Scientist: The surface this antibody Fv covers is a largely acidic helix, with neighbouring strands and loops, on a transcriptional regulator from Methanobrevibacter.

The target is: MNISSYRVKVMKTLKDEVKIPTVIVKDCDIVPNHISKVLSELKEVGAVECLNEEAKGRLYGLTDLGDEIVDNLAE

The starting design is: VH: DVQLQESGPSLVKPSQTLSLTCSVTGDSSTYNFRSWIRKFPGNRLEYMGYVSINDNTRYNPSLKSRISITRDTSKNQYYLDLNSVTTEDTATYYCANRRGYYWGQGTLVTVSA VL: DIVLTQSPATLSVTPGNSVSLSCRASQSITLAIHWYQQKSHESPRLLIKASDTRASGIPSRFSGSGSGTDFTLSINSVETEDFGMYFCQQGQRSPYTFGGGTKLEIK

Folding the sequences together gives this model.
């Protein structure tokens, strides 16, 4: 599975829940060494945000834009 | 700066529909204020739900079919309708952003015969 | 739903002393506990998000900690302006839920 399909999986798993990267990796069944890049790319385009930039264990959730994107994917 | 103002009747009779408006003014580009939270007497808080820009809704299951959250983008307003109210719905009602970080000033609604 | 239990219900403290407020979740929440202060006749104010991250403008005497099910808000050297209600909220998953609150009052 490539990185672009991981973006969709990651956004969908964050639909109604915020998660740390290790949980995202587990729930999306993606290669662990890709998660940082995927999250960075989603953050760059404004689809996800990190709620706790200072602390250990980075907590990610959808932005309002990311939530809209996922709503348009739901079928 | 963004300003949130809840408005609507302060007294509603049992079995009627409670209807409130959230008016959003100022720079709201950072946060979308599309959710409602209420505080009961005795300090219990309840996140009621939100509406997305695509009109998809996420409601607290405790409110089920009684709640409707809608919007009018041309007026930058968001609406709460709560059907079939009882005295247990007496609370201060707040509009807020989706995550609940920023709250309006709140409006007290009393449900009484 | 994720139930949050705050303890104690009331905490009496002399200004200058430090306190800790507890919030326990019925299910594991990784870090998604948020803390709010509400003074009489005011809207809730965000203090801490995501267990330990202070919101903008919040004094450093407020700090948060914990993960999983056991979370703590600490107030170091309580000031008179700190008295009021404190609520925790889980933001892990919808529907978001709140604790029952802790009243911080002068001893």
């Amino acid at each position: 599975m490539n990185i672009s399909s991981y973006r969709v999986k990651v956004m969908k798993t964050l639909k109604d829940e915020v998660k740390i990267p290790t949980v995202i990796v587990k729930d999306c069944d993606i290669v662990p060494n890709h998660i940082s890049k995927v999250l960075s790319e989603l953050k760059e385009v404004g689809a996800v945000e990190c709620l706790n930039e200072e602390a250990k264990g980075r907590l990610y959730g959808l932005t309002d834009l990311g939530d809209e994107i996922v709503d348009n994917l739901a079928e | 700066d963004v300003q949130l103002q809840e408005s609507g009747p302060s007294l509603v009779k049992p079995s009627q529909t409670l209807s409130l408006t959230c008016s959003v003014t100022g720079d709201s580009s950072t946060y979308n204020f599309r959710s409602w939270i209420r505080k009961f007497p005795g300090n219990r808080l309840e996140y009621m739900g939100y509406v997305s820009i695509n009109d998809n809704t996420r409601y607290n299951p405790s409110l089920k079919s009684r709640i409707s959250i809608t919007r009018d983008t041309s007026k930058n307003q968001y609406y709460l309708d709560l059907n079939s109210v009882t005295t247990e719905d007496t609370a201060t009602y707040y509009c807020a952003n989706r995550r609940g970080y920023y709250w309006g000033q709140g409006t007290l609604v009393t449900v009484s015969a | 739903d994720i139930v949050l239990t705050q303890s104690p219900a009331t905490l009496s403290v002399t200004p200058g002393n430090s306190v800790s407020l507890s919030c326990r979740a019925s299910q594991s929440i990784t870090l998604a506990i948020h803390w709010y202060q509400q003074k009489s006749h005011e809207s809730p104010r965000l203090l801490i998000k995501a267990s330990d991250t202070r919101a903008s403008g919040i004094p450093s005497r407020f700090s948060g900690s914990g993960s999983g099910t056991d979370f703590t808000l600490s107030i170091n050297s309580v000031e008179t302006e700190d008295f009021g209600m404190y609520f925790c909220q889980q933001g892990q998953r919808s529907p978001y839920t709140f604790g029952g609150g802790t009243k911080l009052e002068i001893k």

Colleague: The structures and binding outcomes here all come from computer prediction, and none from an assay. Numbering runs sequentially along each chain, and residues without a heavy-chain or light-chain label belong to the target.

Scientist: The first step is heavy-chain Arg98Phe + light-chain Gln92Lys + light-chain Ser94Leu. The arginine pairs with Asp64 and hydrogen-bonds to the Leu62 backbone, the glutamine bonds to Glu17 and Val18, and the serine to the Asp16 backbone. What happens?

Colleague: This is expected to hurt badly, and no reliable binding arrangement emerges. Losing the arginine's salt bridge is a plausible cause, though three swaps are mixed together.

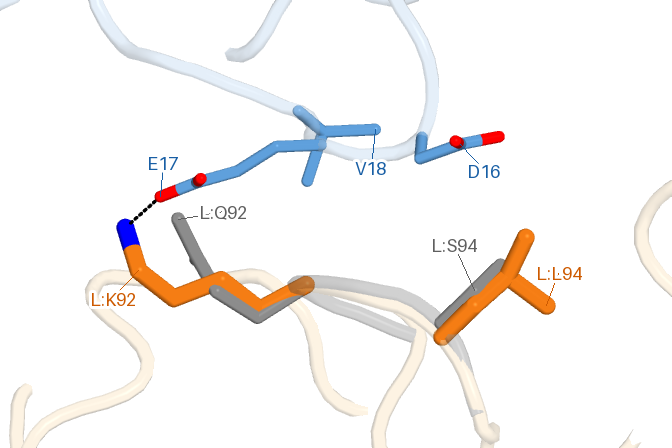
Light-chain Gln92Lys + Ser94Leu by Asp16, Glu17 and Val18, with old side chains gray, new ones orange and target residues blue. Only one of the repeated predictions is pictured each time, with dashes for its possible hydrogen bonds; the text counts only contacts that most of the models share.

Scientist: What about light-chain Lys49Tyr? That framework lysine only grazes Leu51.

Colleague: It is expected to hurt greatly, leaving the placement uncertain. So faint a contact doesn't explain that, but the positive charge may matter near an acidic surface.

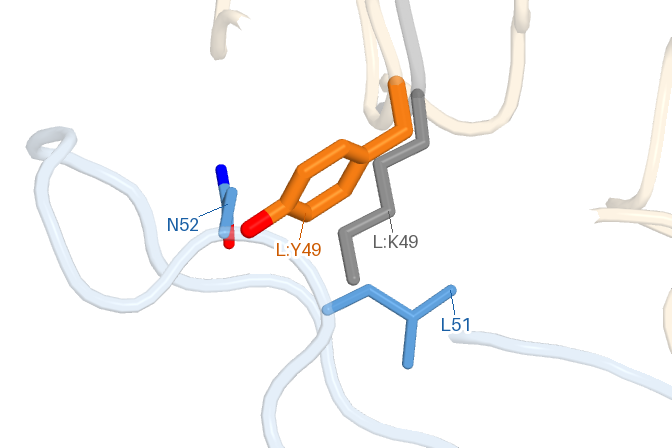
Light-chain Lys49Tyr with Leu51 and Asn52.

Scientist: Take light-chain Leu31Glu + Ala32Gly + Gly91Asp. The leucine rests on Gly57, the alanine brushes Val18 and Leu59, and the glycine brushes Val18.

Colleague: Together they are expected to hurt severely, with no dependable model of the complex. The two added acids may be repelled by the target.

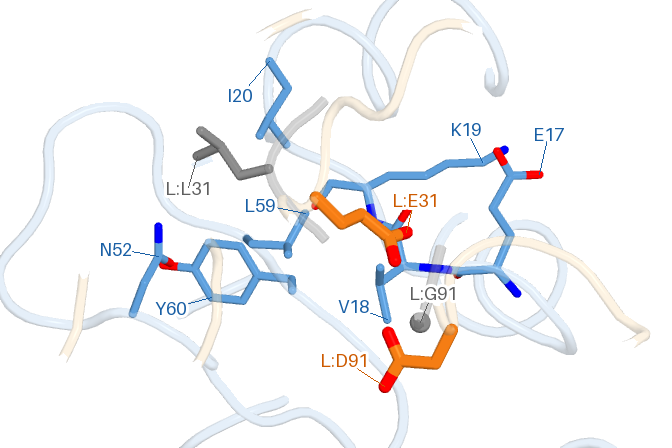
Light-chain Leu31Glu + Gly91Asp, laid onto the earlier pose, near Glu17, Val18 and Leu59.

Scientist: And heavy-chain Tyr31Arg + heavy-chain Phe33His + light-chain Leu31Arg? The tyrosine skims Asp64, the phenylalanine has no consistent contact, and the leucine lies against Gly57.

Colleague: These are expected to help, and they give us a new working design. Heavy-chain His33 packs against and hydrogen-bonds to Asp64 and Asp67, light-chain Arg31 bonds to the Gly57 backbone, and heavy-chain Arg31 only skims Asp64. The new bonds and positive charge probably outweigh what heavy-chain Asn32 and Arg34 lose at Asp64 and heavy-chain Asn54 loses at Asn72, but no single swap can be credited.

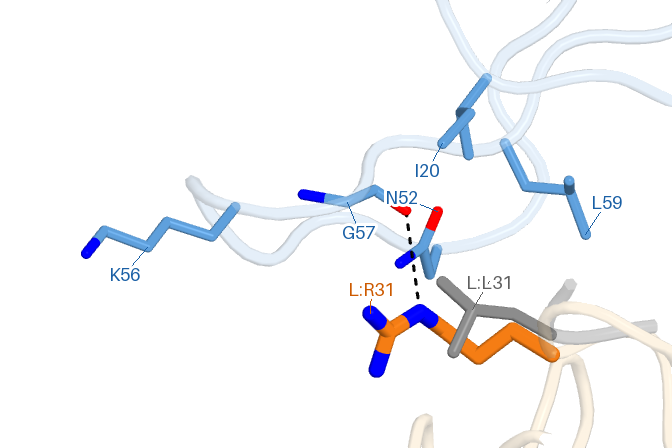
Light-chain Leu31Arg with Lys56, Gly57 and Leu59.

Scientist: Next is heavy-chain Arg99Tyr, in CDR-H3. This arginine forms a salt bridge with Glu49, packs against Leu51 and bonds to the Leu62 backbone.

Colleague: That swap alone is expected to hurt a great deal, and the binder finds no convincing position. Tyrosine presumably cannot replace a side chain that pairs with an acid and reaches the backbone at once.

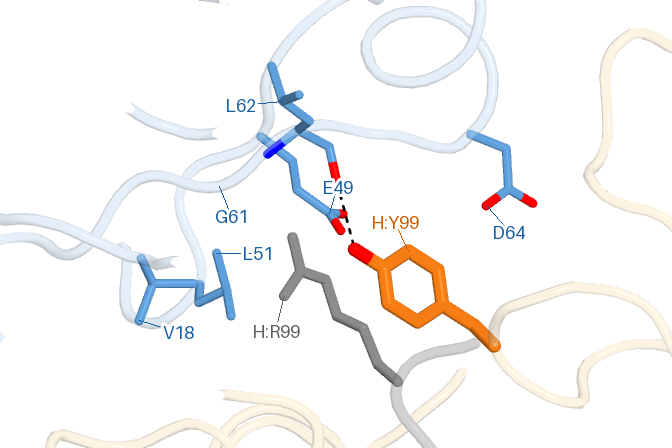
Heavy-chain Arg99Tyr with Glu49, Leu51 and Leu62.

Scientist: How about heavy-chain Tyr50Glu + Tyr101Pro? In the working design, the first lightly touches Lys15 and Asp67, and the second Leu51.

Colleague: The pair is expected to hurt badly, with no trustworthy pose. Glutamate may repel Asp67, or proline may distort CDR-H3.

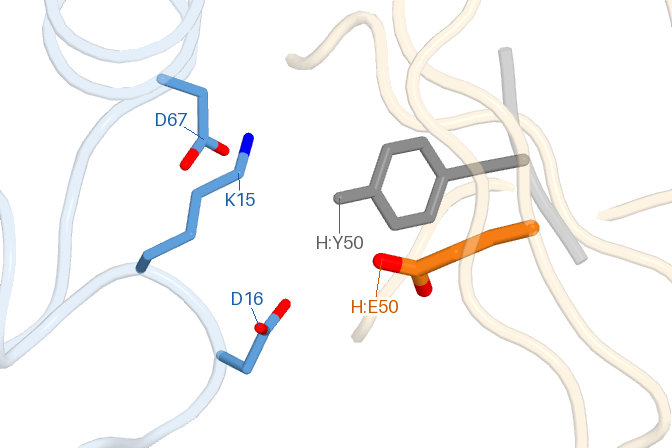
Heavy-chain Tyr50Glu with Lys15, Asp16 and Asp67.

Scientist: Consider light-chain Gly91His + Ser94Thr. The glycine just reaches Val18, while the serine packs against Asp16 and shares a backbone hydrogen bond with it.

Colleague: They are expected to hurt. The histidine gains nothing, and the threonine keeps only faint contact with Asp16. Either the added bulk or threonine's branching could shift CDR-L3 and break that bond.

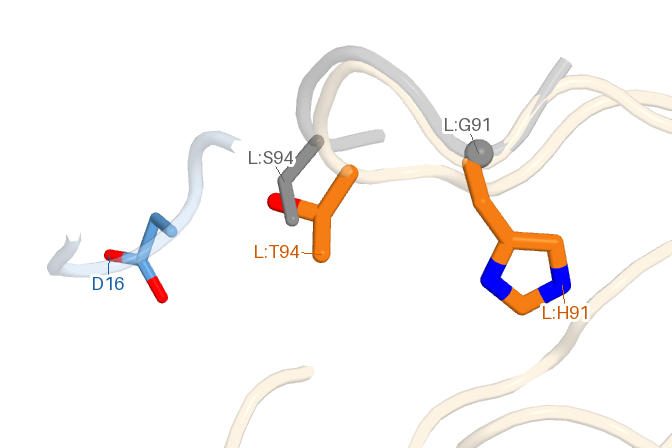
Light-chain Ser94Thr + Gly91His with Asp16.

Scientist: What of heavy-chain Asn54Ser + light-chain Thr53Val? The asparagine leans on Glu68, and the threonine grazes Leu51 and Asn52.

Colleague: This step is expected to help, so both swaps join the working design. The serine hydrogen-bonds to Glu68 through backbone and side chain, and the valine packs against Asn52. A short hydroxyl side chain seems well suited to that acid, though either swap could supply the gain.

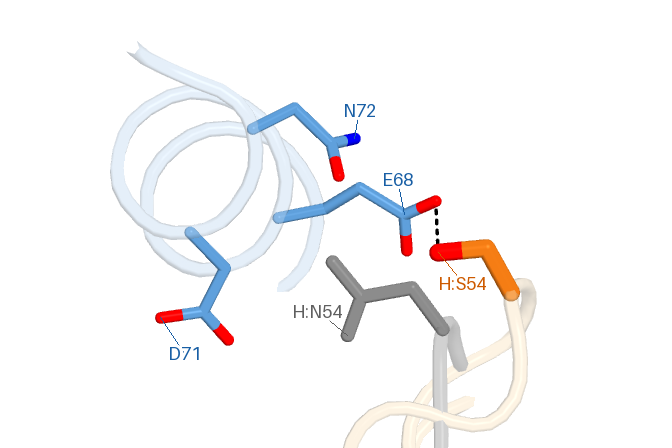
Heavy-chain Asn54Ser with Glu68, Asp71 and Asn72.

Scientist: Now light-chain Gly91Asp by itself, where the glycine has only that light touch on Val18.

Colleague: It is expected to hurt greatly. The aspartate gains no contact, and light-chain Ser94 stops packing against Asp16. The loop may have little room for a side chain here, especially a negative one.

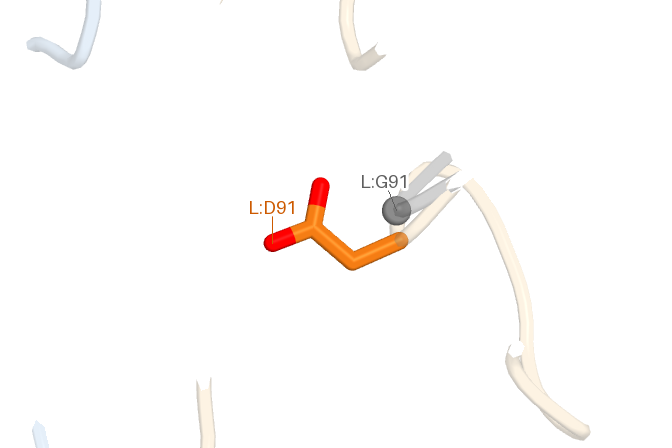
Light-chain Gly91Asp, with no target residue close enough to draw.

Scientist: And heavy-chain Ser52Ile + Ser54Arg + Asn56Ser, in CDR-H2? The first serine brushes Glu68, the second bonds to it, and the asparagine sits against Asp71.

Colleague: The set is expected to hurt a lot. The isoleucine packs against Glu68, the new serine bonds to Asp71, and heavy-chain Arg58 gains a salt bridge with Asp67, but the new arginine finds no stable partner. Losing the hydrogen bonds to Glu68 probably outweighs those gains.

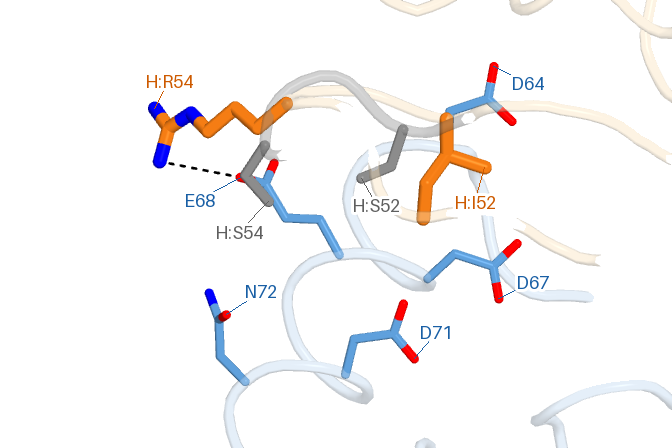
Heavy-chain Ser52Ile + Ser54Arg with Asp67, Glu68 and Asp71.

Scientist: Take heavy-chain Ile53Asn + light-chain Gly91Leu. The isoleucine packs against Glu68, and the glycine skims Val18.

Colleague: These are expected to hurt. The asparagine makes a backbone bond to Glu68, heavy-chain His33 gains packing there, and heavy-chain Tyr50 bonds to Asp16, while the leucine still only skims Val18. Crowding in CDR-L3 or losing the isoleucine's packing could be responsible.

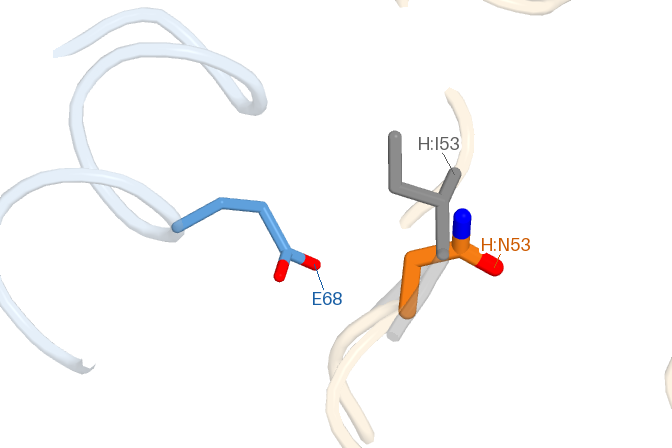
Heavy-chain Ile53Asn with Glu68.

Scientist: What does heavy-chain Tyr50Lys do? The tyrosine now hydrogen-bonds to Asp67.

Colleague: It is expected to hurt. Yet the lysine forms salt bridges with Asp67 and Asp71, and heavy-chain His33 and Arg58 gain contacts too. The contacts don't account for the result, so perhaps the aromatic ring supports the binding site's shape.

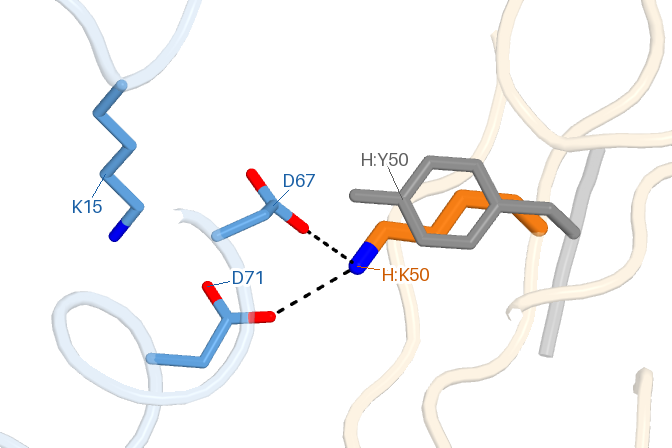
Heavy-chain Tyr50Lys with Lys15, Asp67 and Asp71.

Scientist: Then there is heavy-chain Tyr101Trp + light-chain Arg31Gln + light-chain Ala50Gln. The tyrosine grazes Leu51, the arginine currently bonds to the Lys56 backbone, and the alanine rests on Asn52.

Colleague: This combination is expected to hurt. The tryptophan adds no contact, light-chain Gln31 bonds to Asn52 instead, and light-chain Gln50 packs against Leu51 and Asn52. Giving up the arginine's charge and backbone bond is one possible reason.

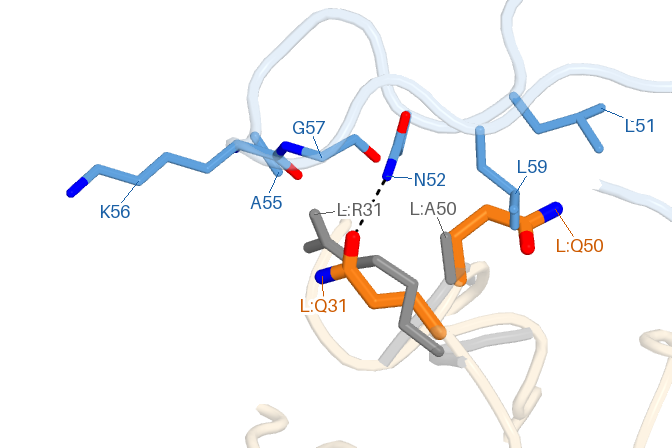
Light-chain Arg31Gln + Ala50Gln with Leu51, Asn52 and Lys56.

Scientist: And light-chain Ser94Leu alone? The serine has its backbone bond and packing with Asp16.

Colleague: That is expected to help, and it enters the working design. Leucine keeps both contacts, and light-chain Gln92 regains a hydrogen bond to Glu17. A larger side chain, unbranched next to the backbone, may seat the loop better. So this swap probably wasn't the trouble in the first step.

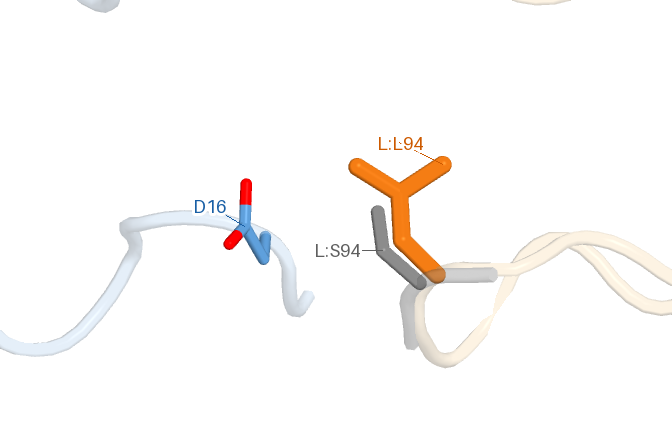
Light-chain Ser94Leu with Asp16.

Scientist: How about heavy-chain Asn32Val + light-chain Ser51Ala + light-chain Gln92Lys? The asparagine brushes Asp64, the serine has no lasting contact, and the glutamine bonds to Glu17 and the Val18 backbone.

Colleague: They are expected to make little difference, so the working design stands. The valine and alanine add no contacts, and heavy-chain Tyr50 gains a bond to Lys15. The lysine keeps the Val18 bonds and trades a hydrogen bond to Glu17 for a salt bridge, apparently an even exchange.

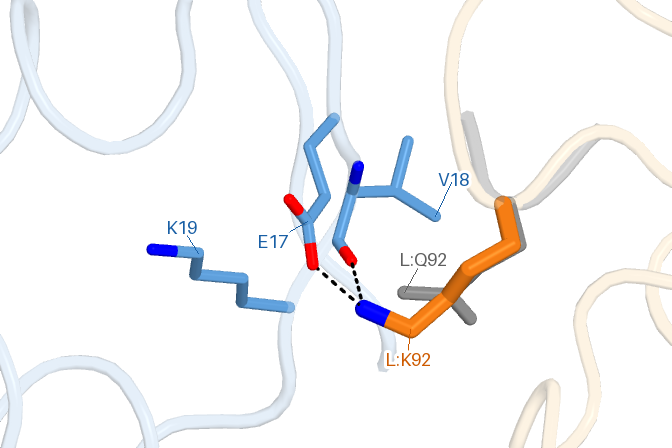
Light-chain Gln92Lys with Glu17, Val18 and Lys19.

Scientist: Consider heavy-chain Arg34Trp + Asn56Arg + Arg98Tyr. The first arginine no longer has a steady partner, the asparagine bonds to and packs against Asp71, and the second arginine holds Asp64 and the Leu62 backbone.

Colleague: This is expected to hurt severely, with no credible binding arrangement. As in the first step, an aromatic ring replaces heavy-chain Arg98, which suggests its salt bridge matters, although neither step isolates it.

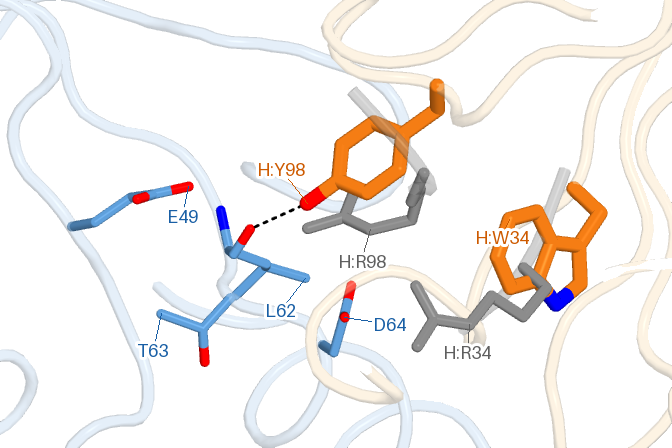
Heavy-chain Arg98Tyr + Arg34Trp with Glu49, Leu62 and Asp64.

Scientist: And heavy-chain Ile53Tyr + light-chain Gln92Lys? The isoleucine lies against Glu68, and the glutamine holds Glu17 and Val18.

Colleague: Binding is expected to stay about the same, and neither swap is kept. The tyrosine packs against Asp64 as well as Glu68, and the lysine again pairs with Glu17 while holding Val18. Both seem to preserve what the old residues do.

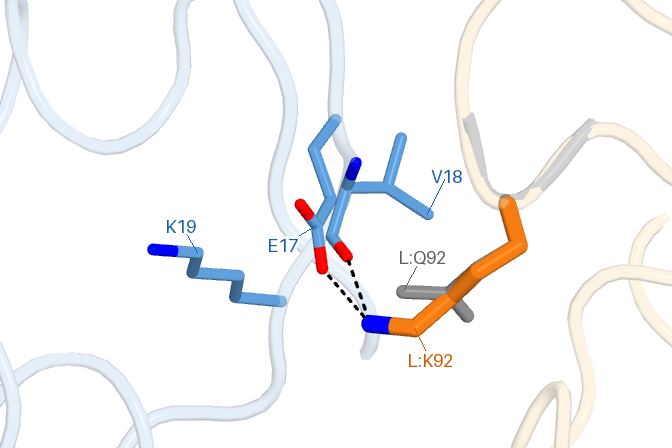
Light-chain Gln92Lys with Glu17, Val18 and Lys19.

Scientist: Which design comes out best overall?

Colleague: The one carrying heavy-chain Tyr31Arg + Phe33His + Asn54Ser and light-chain Leu31Arg + Thr53Val + Ser94Leu. It is predicted to bind far better than the start, with a confidently modelled interface.

Its sequence is: VH: DVQLQESGPSLVKPSQTLSLTCSVTGDSSTRNHRSWIRKFPGNRLEYMGYVSISDNTRYNPSLKSRISITRDTSKNQYYLDLNSVTTEDTATYYCANRRGYYWGQGTLVTVSA VL: DIVLTQSPATLSVTPGNSVSLSCRASQSITRAIHWYQQKSHESPRLLIKASDVRASGIPSRFSGSGSGTDFTLSINSVETEDFGMYFCQQGQRLPYTFGGGTKLEIK

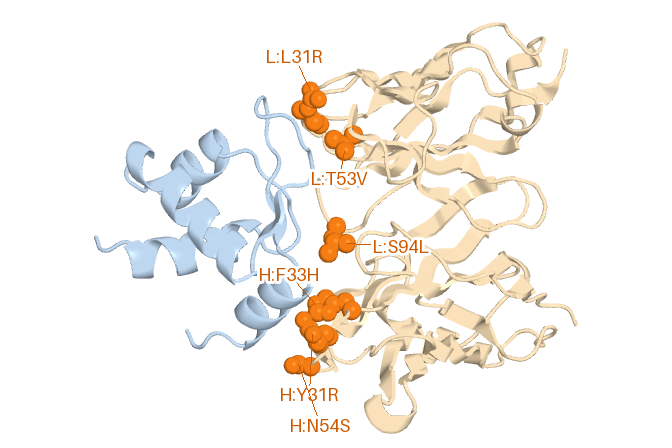
The whole final complex, with the target pale blue, the binder pale orange and side chains that differ from the start as orange spheres.

Scientist: So what does this target want from a binder?

Colleague: The predictions favor arginines that meet both an acid and the Leu62 backbone: heavy-chain Arg99 at Glu49 and, less certainly, heavy-chain Arg98 at Asp64. Along the helix they favor neutral hydrogen-bond donors, with heavy-chain His33 and Tyr50 at Asp67, heavy-chain Ser52 and Ser54 at Glu68, and heavy-chain Asn56 at Asp71. A packing side chain suits heavy-chain position 53.

The loop from Asp16 to Val18 is held by backbone bonds from light-chain Leu94 and Gln92, where lysine also seems acceptable, and by salt bridges from heavy-chain Arg58 and light-chain Arg93. Light-chain Ala50 and Val53 give compact packing at Asn52, and light-chain Arg31 covers Gly57.

The predictions argue against adding acids, enlarging light-chain Gly91, or replacing light-chain Lys49 or the CDR-H3 arginines with aromatic rings. Extra positive charge is no guarantee either, since lysine at heavy-chain position 50 is expected to hurt despite its salt bridges.